User: The target is a LysM domain-containing protein from Halobacteroidaceae.

Target sequence: MANKILIILEQKQLHFYNNGQLDRSFSVAVGKQNTPTPTGNFSIINKIKNPYNPTLGTRWLQFTSRMHGIHGTNQPHLIGQAVSKGCVRMYNRDVEYIFPQVSIGTTVQIKTTTAQENVEYFIYTVQVNDSLYHLARKFETTIANIIKINNLENKNLIYPGQQLKIPL

Starting minibinder: MTVEEVKELIQRLAGMYSARKIAKIMKKKVGGKLSAKDKAELTEYLEDIKENNDDAAGQLAEVLLQELLGQ

Modelled complex:
């Protein structure tokens, strides 16, 4: 079995699964409402011990090509708050605990809440000139449902190439 | 190098060195070899990071926009 990281943004917690079983849970800082931590299923794509920039603390674990990561901190008083522009911050001690147990390809699942509805959906790639209004009508759903399942901050926050969950 | 390979190299170097050292490495590997199309795509990628990422990655993107792309 592989190890797994589950992050629940509302809880501001990271749950580490070792070989399929919950090992430990840690308090984290997450992205602000206007610059949220992305939700979805990701993989660790880069690991750095003792990264150069001190704001990353002692460890860097990258999970998006846009350079979001799980990392340590030189501002531990902010742990537990929604203060970043999308990265997930941990106490240095905590990220040091998980770092040797995480490999390139380790799953990082990020959800807003544990109580997410069991909603089936498909992935749609946003095209030039799409709007949430048009997509809601096209796919026979509502703007509110699209916003909710994607954790969008406002109804105009979509871009060509964006992967958008559309509720079935 | 393709623009995707350039983005991947930036990601691999990020966090290992200062932004200025990364810019020097990138100039050496790709300086003068990017088409106008690839420069535009890389600019868009770095501007997204500069605006929508935490300070470490944002600072790197800003330095690369200036030093590698002449922005």
């Amino acid at each position: 079995m592989a190890n797994k990281i589950l992050i629940i943004l509302e809880q501001k917690q990271l749950h580490f699964y070792n070989n399929g079983q919950l090992d430990r849970s840690f308090s984290v800082a997450v992205g602000k409402q206007n610059t949220p931590t992305p939700t979805g299923n990701f993989s660790i794509i880069n690991k750095i011990k003792n990264p150069y920039n001190p704001t990353l603390g002692t460890r860097w674990l990258q999970f998006t090509s846009r350079m979001h990561g799980i990392h340590g901190t030189n501002q531990p008083h902010l742990i537990g708050q929604a203060v970043s522009k999308g990265c997930v911050r941990m106490y240095n001690r905590d990220v040091e605990y998980i770092f040797p147990q995480v490999s390139i390809g380790t799953t990082v699942q990020i959800k807003t809440t544990t109580a997410q509805e069991n909603v089936e959906y498909f992935i749609y790639t946003v095209q030039v000139n799409d709007s949430l209004y048009h997509l809601a009508r096209k796919f026979e759903t509502t703007i509110a449902n699209i916003i909710k399942i994607n954790n969008l901050e406002n109804k105009n926050l979509i871009y060509p190439g964006q992967q958008l969950k559309i509720p079935l | 190098m393709t623009v995707e390979e350039v983005k991947e190299l930036i990601q691999r170097l990020a966090g290992m060195y200062s932004a200025r050292k990364i810019a020097k490495i990138m100039k050496k590997k790709v300086g003068g070899k990017l088409s106008a199309k690839d420069k535009a795509e890389l600019t868009e990628y770095l501007e997204d990071i500069k605006e929508n990422n935490d300070d470490a990655a944002g600072q790197l993107a800003e330095v690369l926009l200036q030093e590698l792309l002449g922005q």

Reply: All structures and binding outcomes here are computed predictions, not measurements.

User: The first variant changes the binder's M to R at position 16, a loop residue resting on target I48. Is it a tighter or looser binder?

Reply: Tighter, by prediction, so it becomes the reference. Arginine keeps that contact and hydrogen-bonds to target N46 and the K47 backbone, probably benefiting from a polar tip on a long stem.

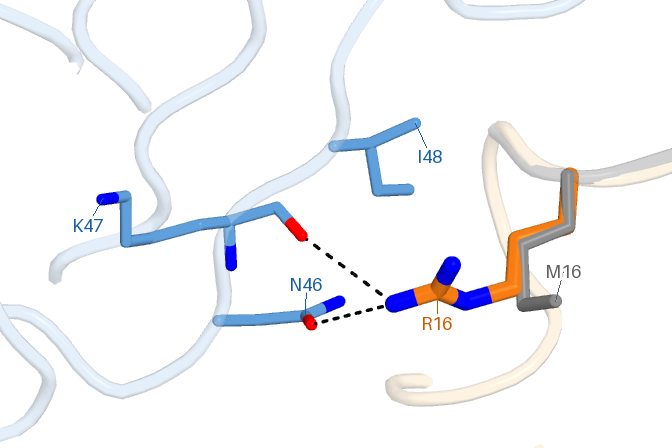
M to R at position 16, with the old side chain gray, the new orange, and target N46, K47 and I48 blue. The close-ups each come from a single predicted structure, whose polar contacts are dashed; the text follows the consensus of the predictions, so the two can differ.

User: Binder loop residue N53 hydrogen-bonds to the target's R66 backbone. Does N to Q at position 53 gain binding?

Reply: No, it loses predicted binding. Glutamine keeps that bond and reaches target H68, but binder D54 loses its bond to target C87, suggesting that the extra length disturbs the loop.

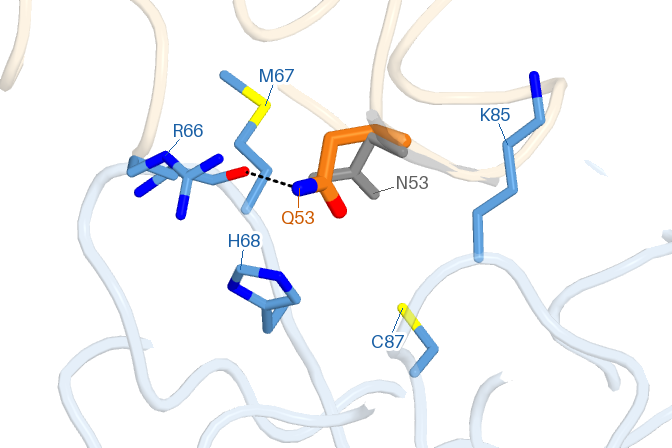
N to Q at position 53, with target R66, H68 and C87.

User: In helix 4, binder A56 sits against target N53 and L56. Would A to P at position 56 help engagement?

Reply: Yes, it should help, and it carries forward. Proline touches the same residues, while binder Q11 and A14 settle against target M67. Its ring may fit this surface better than alanine's methyl.

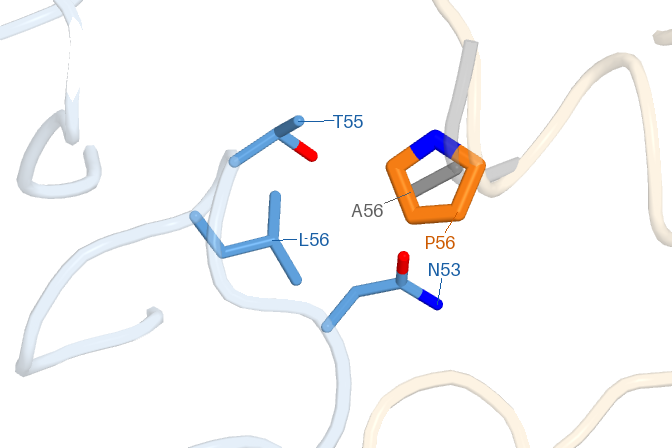
A to P at position 56, with target N53 and L56.

User: What about N to G at position 53 with P to E at position 56? The old residues meet the target's R66 backbone and N53/L56 patch, respectively.

Reply: Predicted binding is far looser. Glycine loses the backbone bond, while glutamate still meets the patch. A floppier loop or a charge beside leucine could be responsible.

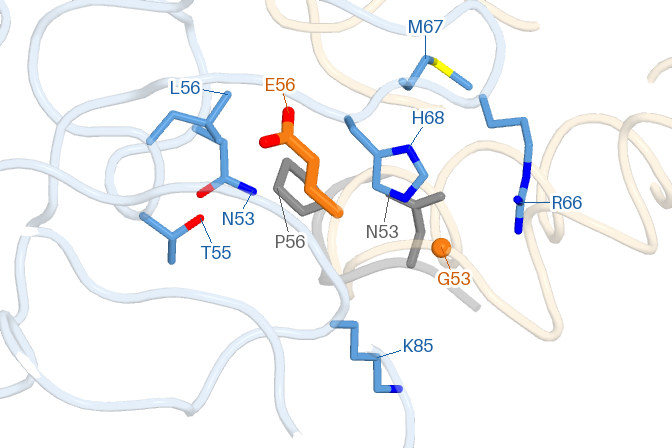
N to G at position 53 and P to E at position 56, with target L56 and R66.

User: Binder loop residue D54 touches target S84, bonds to the K85 backbone and forms a salt bridge with R89. Is D to N at position 54 a gain?

Reply: No, a predicted loss. Asparagine trades those contacts for one with target C87, so the negative charge probably matters.

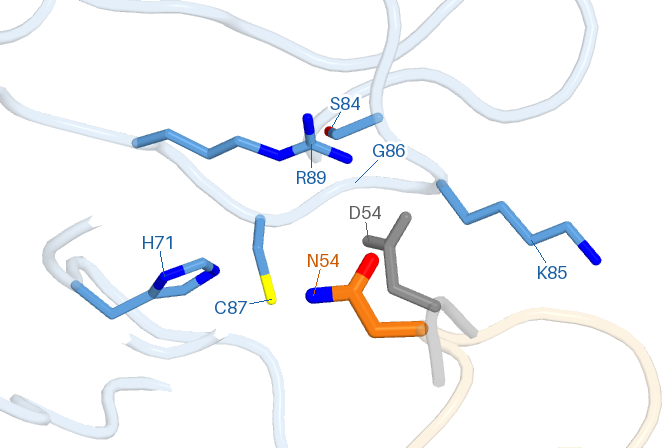
D to N at position 54, with target K85, C87 and R89.

User: In helix 1, binder Q11 hydrogen-bonds to target N46, Q62 and S65, while binder R12 grazes N46. Would Q to L at position 11 with R to H at position 12 help?

Reply: No, the pair is expected to hinder engagement. Leucine retains packing against target S65 and M67, and histidine finds no lasting partner. The lost hydrogen bonds are a plausible cause, though neither replacement is isolated.

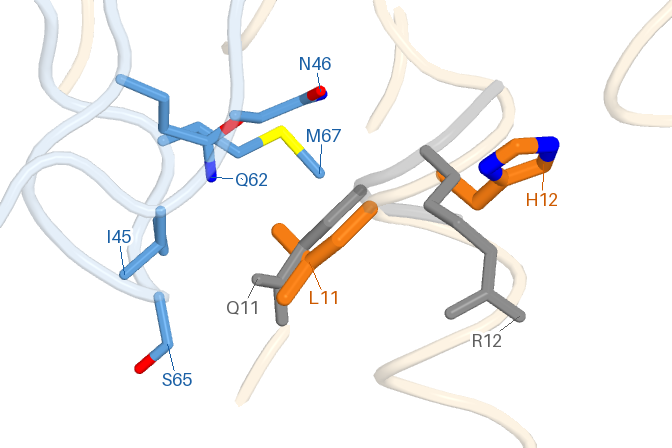
Q to L at position 11 and R to H at position 12, with target N46, Q62 and S65.

User: Binder D48, in helix 3, forms a salt bridge with target R66. Is D to P at position 48 tighter or looser?

Reply: Looser, as modelled. Proline touches R66 but cannot pair with its charge, and may strain the helix.

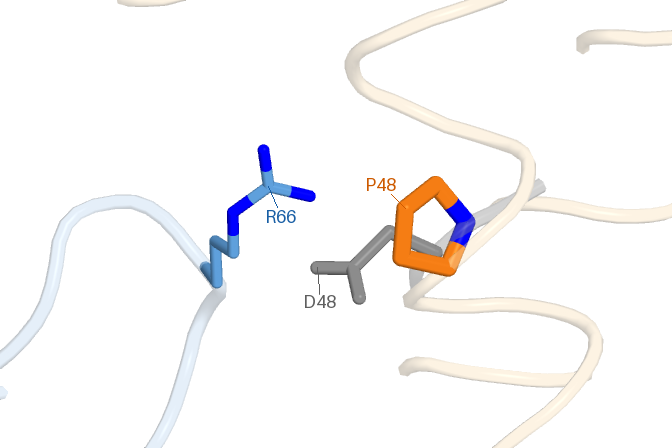
D to P at position 48, with target R66.

User: Does D to L at position 54, the partner of target S84, K85 and R89, gain binding?

Reply: No, predicted binding falls sharply. Leucine lies against target H68 and K85 without the salt bridge or backbone bond, and binder I49 loses target R66 and M67. This polar site apparently suits a hydrophobic residue poorly.

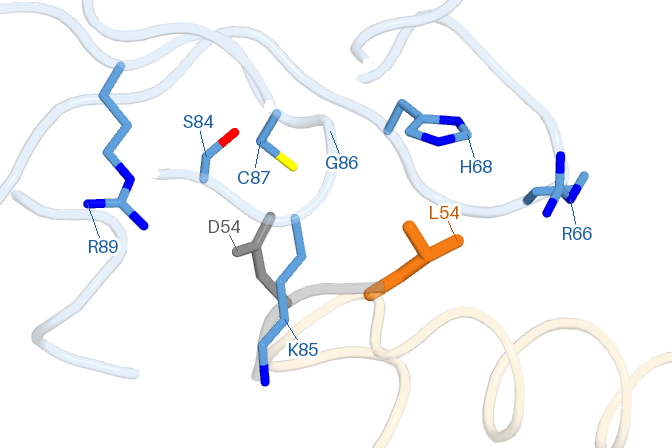
D to L at position 54, with target H68, K85 and R89.

User: Binder Y45, in helix 3, bonds to the target's S65 backbone, and binder loop residue D55 skims target T55. Would Y to W at position 45 with D to F at position 55 help?

Reply: Yes, they should, and both join the reference. Tryptophan keeps the bond, and phenylalanine rests on T55. Larger nonpolar surfaces or the removed charge might explain the gain.

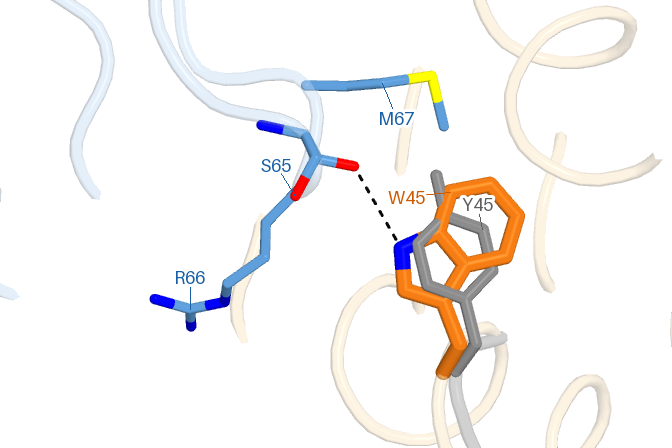
Y to W at position 45, with target S65, R66 and M67.

User: Binder R16 holds target K47 and I48, and binder F55 meets target T55. How does R to S at position 16 with F to M at position 55 compare?

Reply: It is predicted to bind much more loosely. Serine only brushes target I48 and Y52, and methionine has no stable contact. Serine may be too short, but the two effects are not separated.

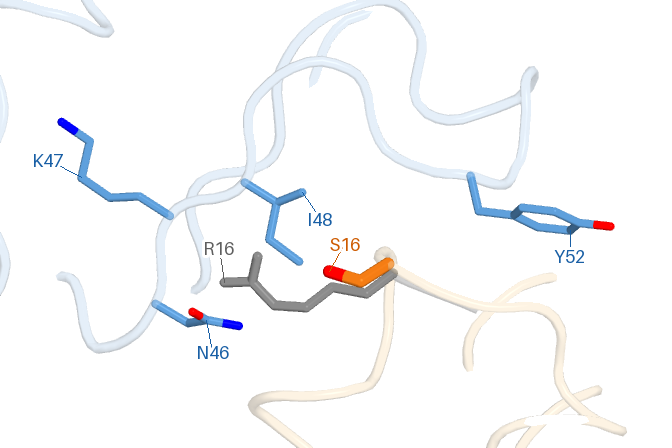
R to S at position 16, with target K47, I48 and Y52.

User: Binder D54 now bonds to the target's K85 and C87 backbones and pairs with R89. Is D to N at position 54 a gain on this reference?

Reply: No, the computed loss is large. Asparagine holds only K85, again pointing to the charge.

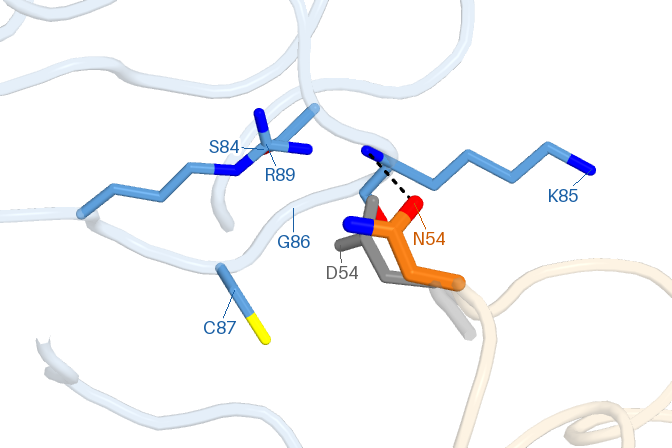
D to N at position 54, with target K85, C87 and R89.

User: Binder loop residue Y17 hardly reaches target Y52. Would Y to E at position 17 help?

Reply: No, predicted engagement seems unaffected, so the reference stays. Glutamate is equally peripheral, which probably explains the tolerance.

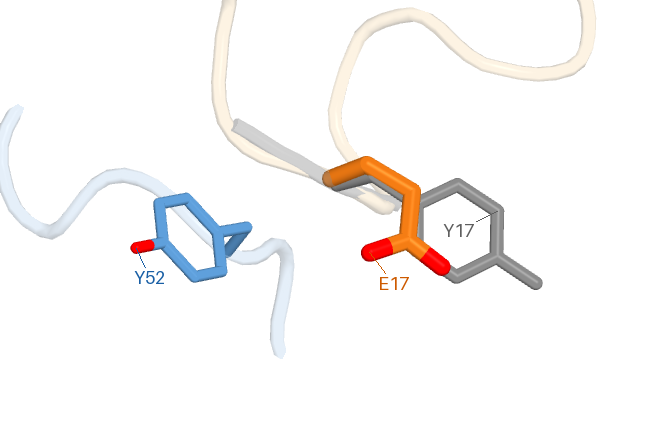
Y to E at position 17, with target Y52.

User: In that loop, binder G15 bonds backbone to backbone with target Y52. Is G to Y at position 15 tighter or looser?

Reply: Neither; predicted affinity is about that of the reference. Tyrosine keeps the bond and adds target L56, W60 and M67, but packing lost at binder I49 and F55 may offset this.

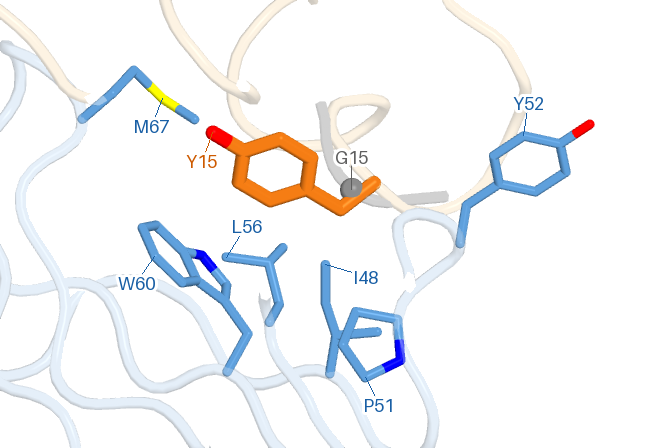
G to Y at position 15, with target Y52, L56, W60 and M67.

User: Binder E51, in helix 3, grazes target K85, and binder P56 meets target N53 and L56. Does E to Y at position 51 with P to L at position 56 gain binding?

Reply: No, modelled binding drops steeply. Both new residues keep similar contacts, and although binder F55 leaves target T55, the contacts do not explain so large a loss.

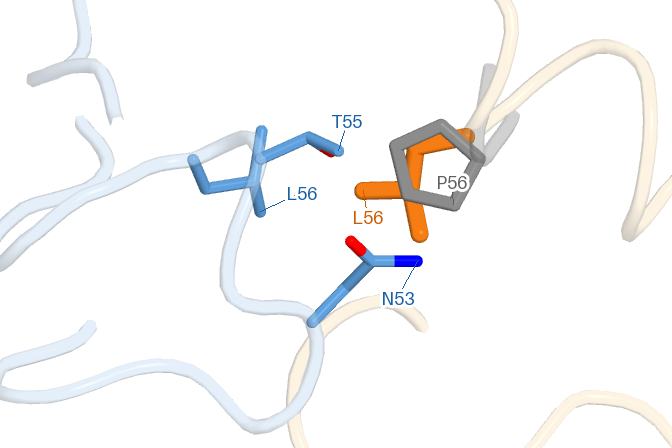
P to L at position 56, with target N53, T55 and L56.

User: Would Y to E at position 17 help alongside L to R at position 60, in helix 4? The old residues lightly touch target Y52 and M67, respectively.

Reply: No, this is expected to hinder engagement severely, and no reliable bound arrangement emerges. Since E17 alone is tolerated, suspicion falls on arginine, perhaps for bringing charge near target M67.

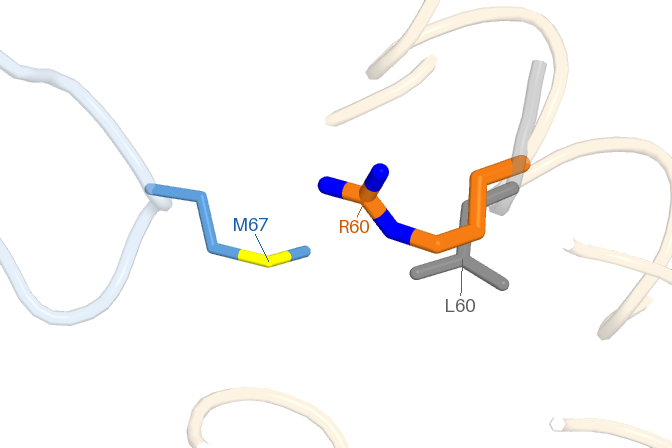
L to R at position 60, overlaid on the earlier design's pose, with target M67.

User: Is P to M at position 56, against target N53 and L56, tighter or looser?

Reply: Neither, by prediction. Methionine keeps both and reaches target W60, while binder F55 loses target T55. Proline's ring therefore seems dispensable here.

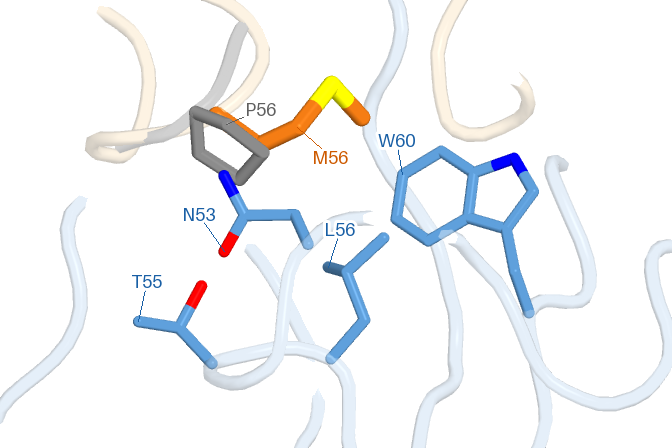
P to M at position 56, with target N53, L56 and W60.

User: Binder loop residue A14 skims target I48 and M67, as binder Y17 does target Y52. Is A to S at position 14 with Y to F at position 17 a gain?

Reply: No, the predicted effect is neutral. Both contacts remain marginal, so adding or removing a hydroxyl probably matters little.

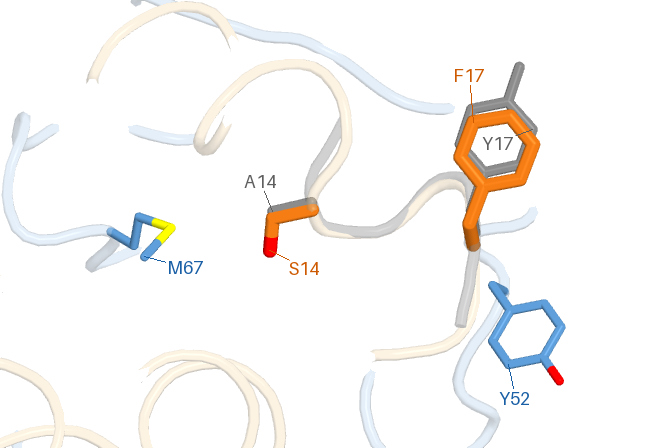
A to S at position 14 and Y to F at position 17, with target Y52 and M67.

User: Would F to A at position 55, which leans on target T55, help?

Reply: No, modelled engagement seems unchanged, although alanine loses that contact. The earlier paired gain may thus owe more to binder W45, or to removing D55, than to the phenyl ring.

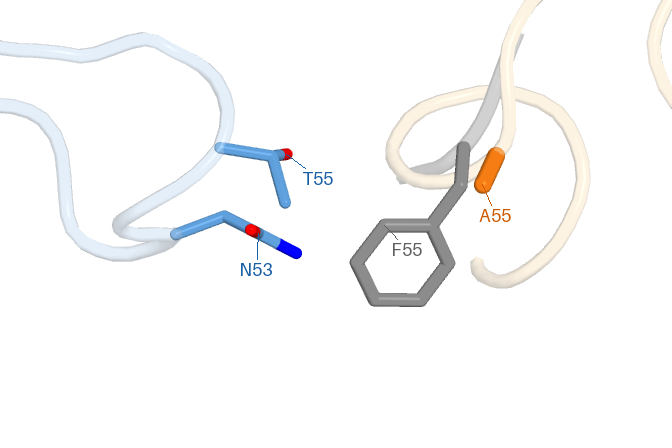
F to A at position 55, with target N53 and T55.

User: Binder G15 bonds to target Y52, and binder D48 pairs with target R66. Is G to F at position 15 with D to P at position 48 tighter or looser?

Reply: Neither; computed affinity roughly matches the reference. Phenylalanine keeps the backbone bond and adds target L56 and W60, while proline gives up the salt bridge. The aromatic packing may compensate for a replacement that was unfavorable on an earlier reference.

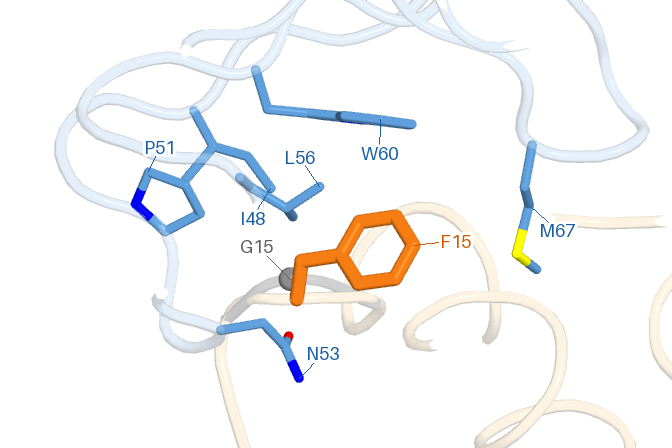
G to F at position 15, with target L56 and W60.

User: Which design comes out best, and what does this target want?

Reply: The best carries R16, W45, F55 and P56, and is predicted to bind far better than the start, with a confidently modelled interface.

Final sequence: MTVEEVKELIQRLAGRYSARKIAKIMKKKVGGKLSAKDKAELTEWLEDIKENNDFPAGQLAEVLLQELLGQ

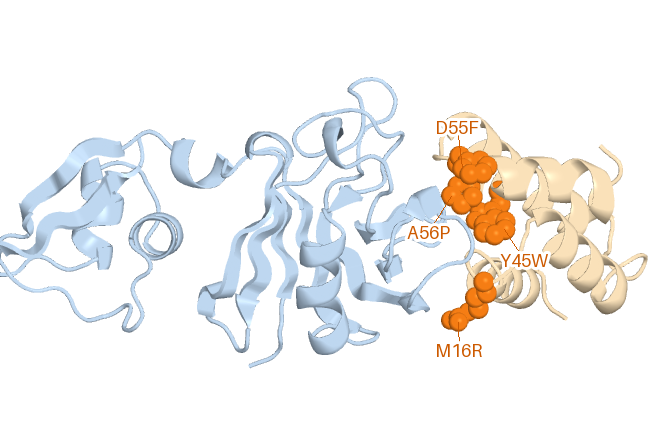
The final complex, with the target pale blue, the binder pale orange and side chains that differ from the start as orange spheres.

The predictions favor aspartate at binder position 54, pairing with target R89 and bonding to nearby backbone. They also favor side chains that hydrogen-bond to the target's backbone elsewhere: arginine at 16 for K47, asparagine at 53 for R66 and M67, and tryptophan at 45 for S65. Binder Q11 bonds to target N46 and Q62, and binder D48 pairs with target R66. For nonpolar packing, binder I49 and A57 cover target M67, while proline or methionine at 56 suits target N53 and L56.

Binder positions 14, 15, 17 and 55 tolerate some change, but extra contacts need not improve predicted binding. The predictions disfavor neutralizing 54, lengthening 53, introducing proline alone at 48 and, probably, arginine at 60. Paired replacements also caution, less directly, against shortening 16 or making 11 hydrophobic.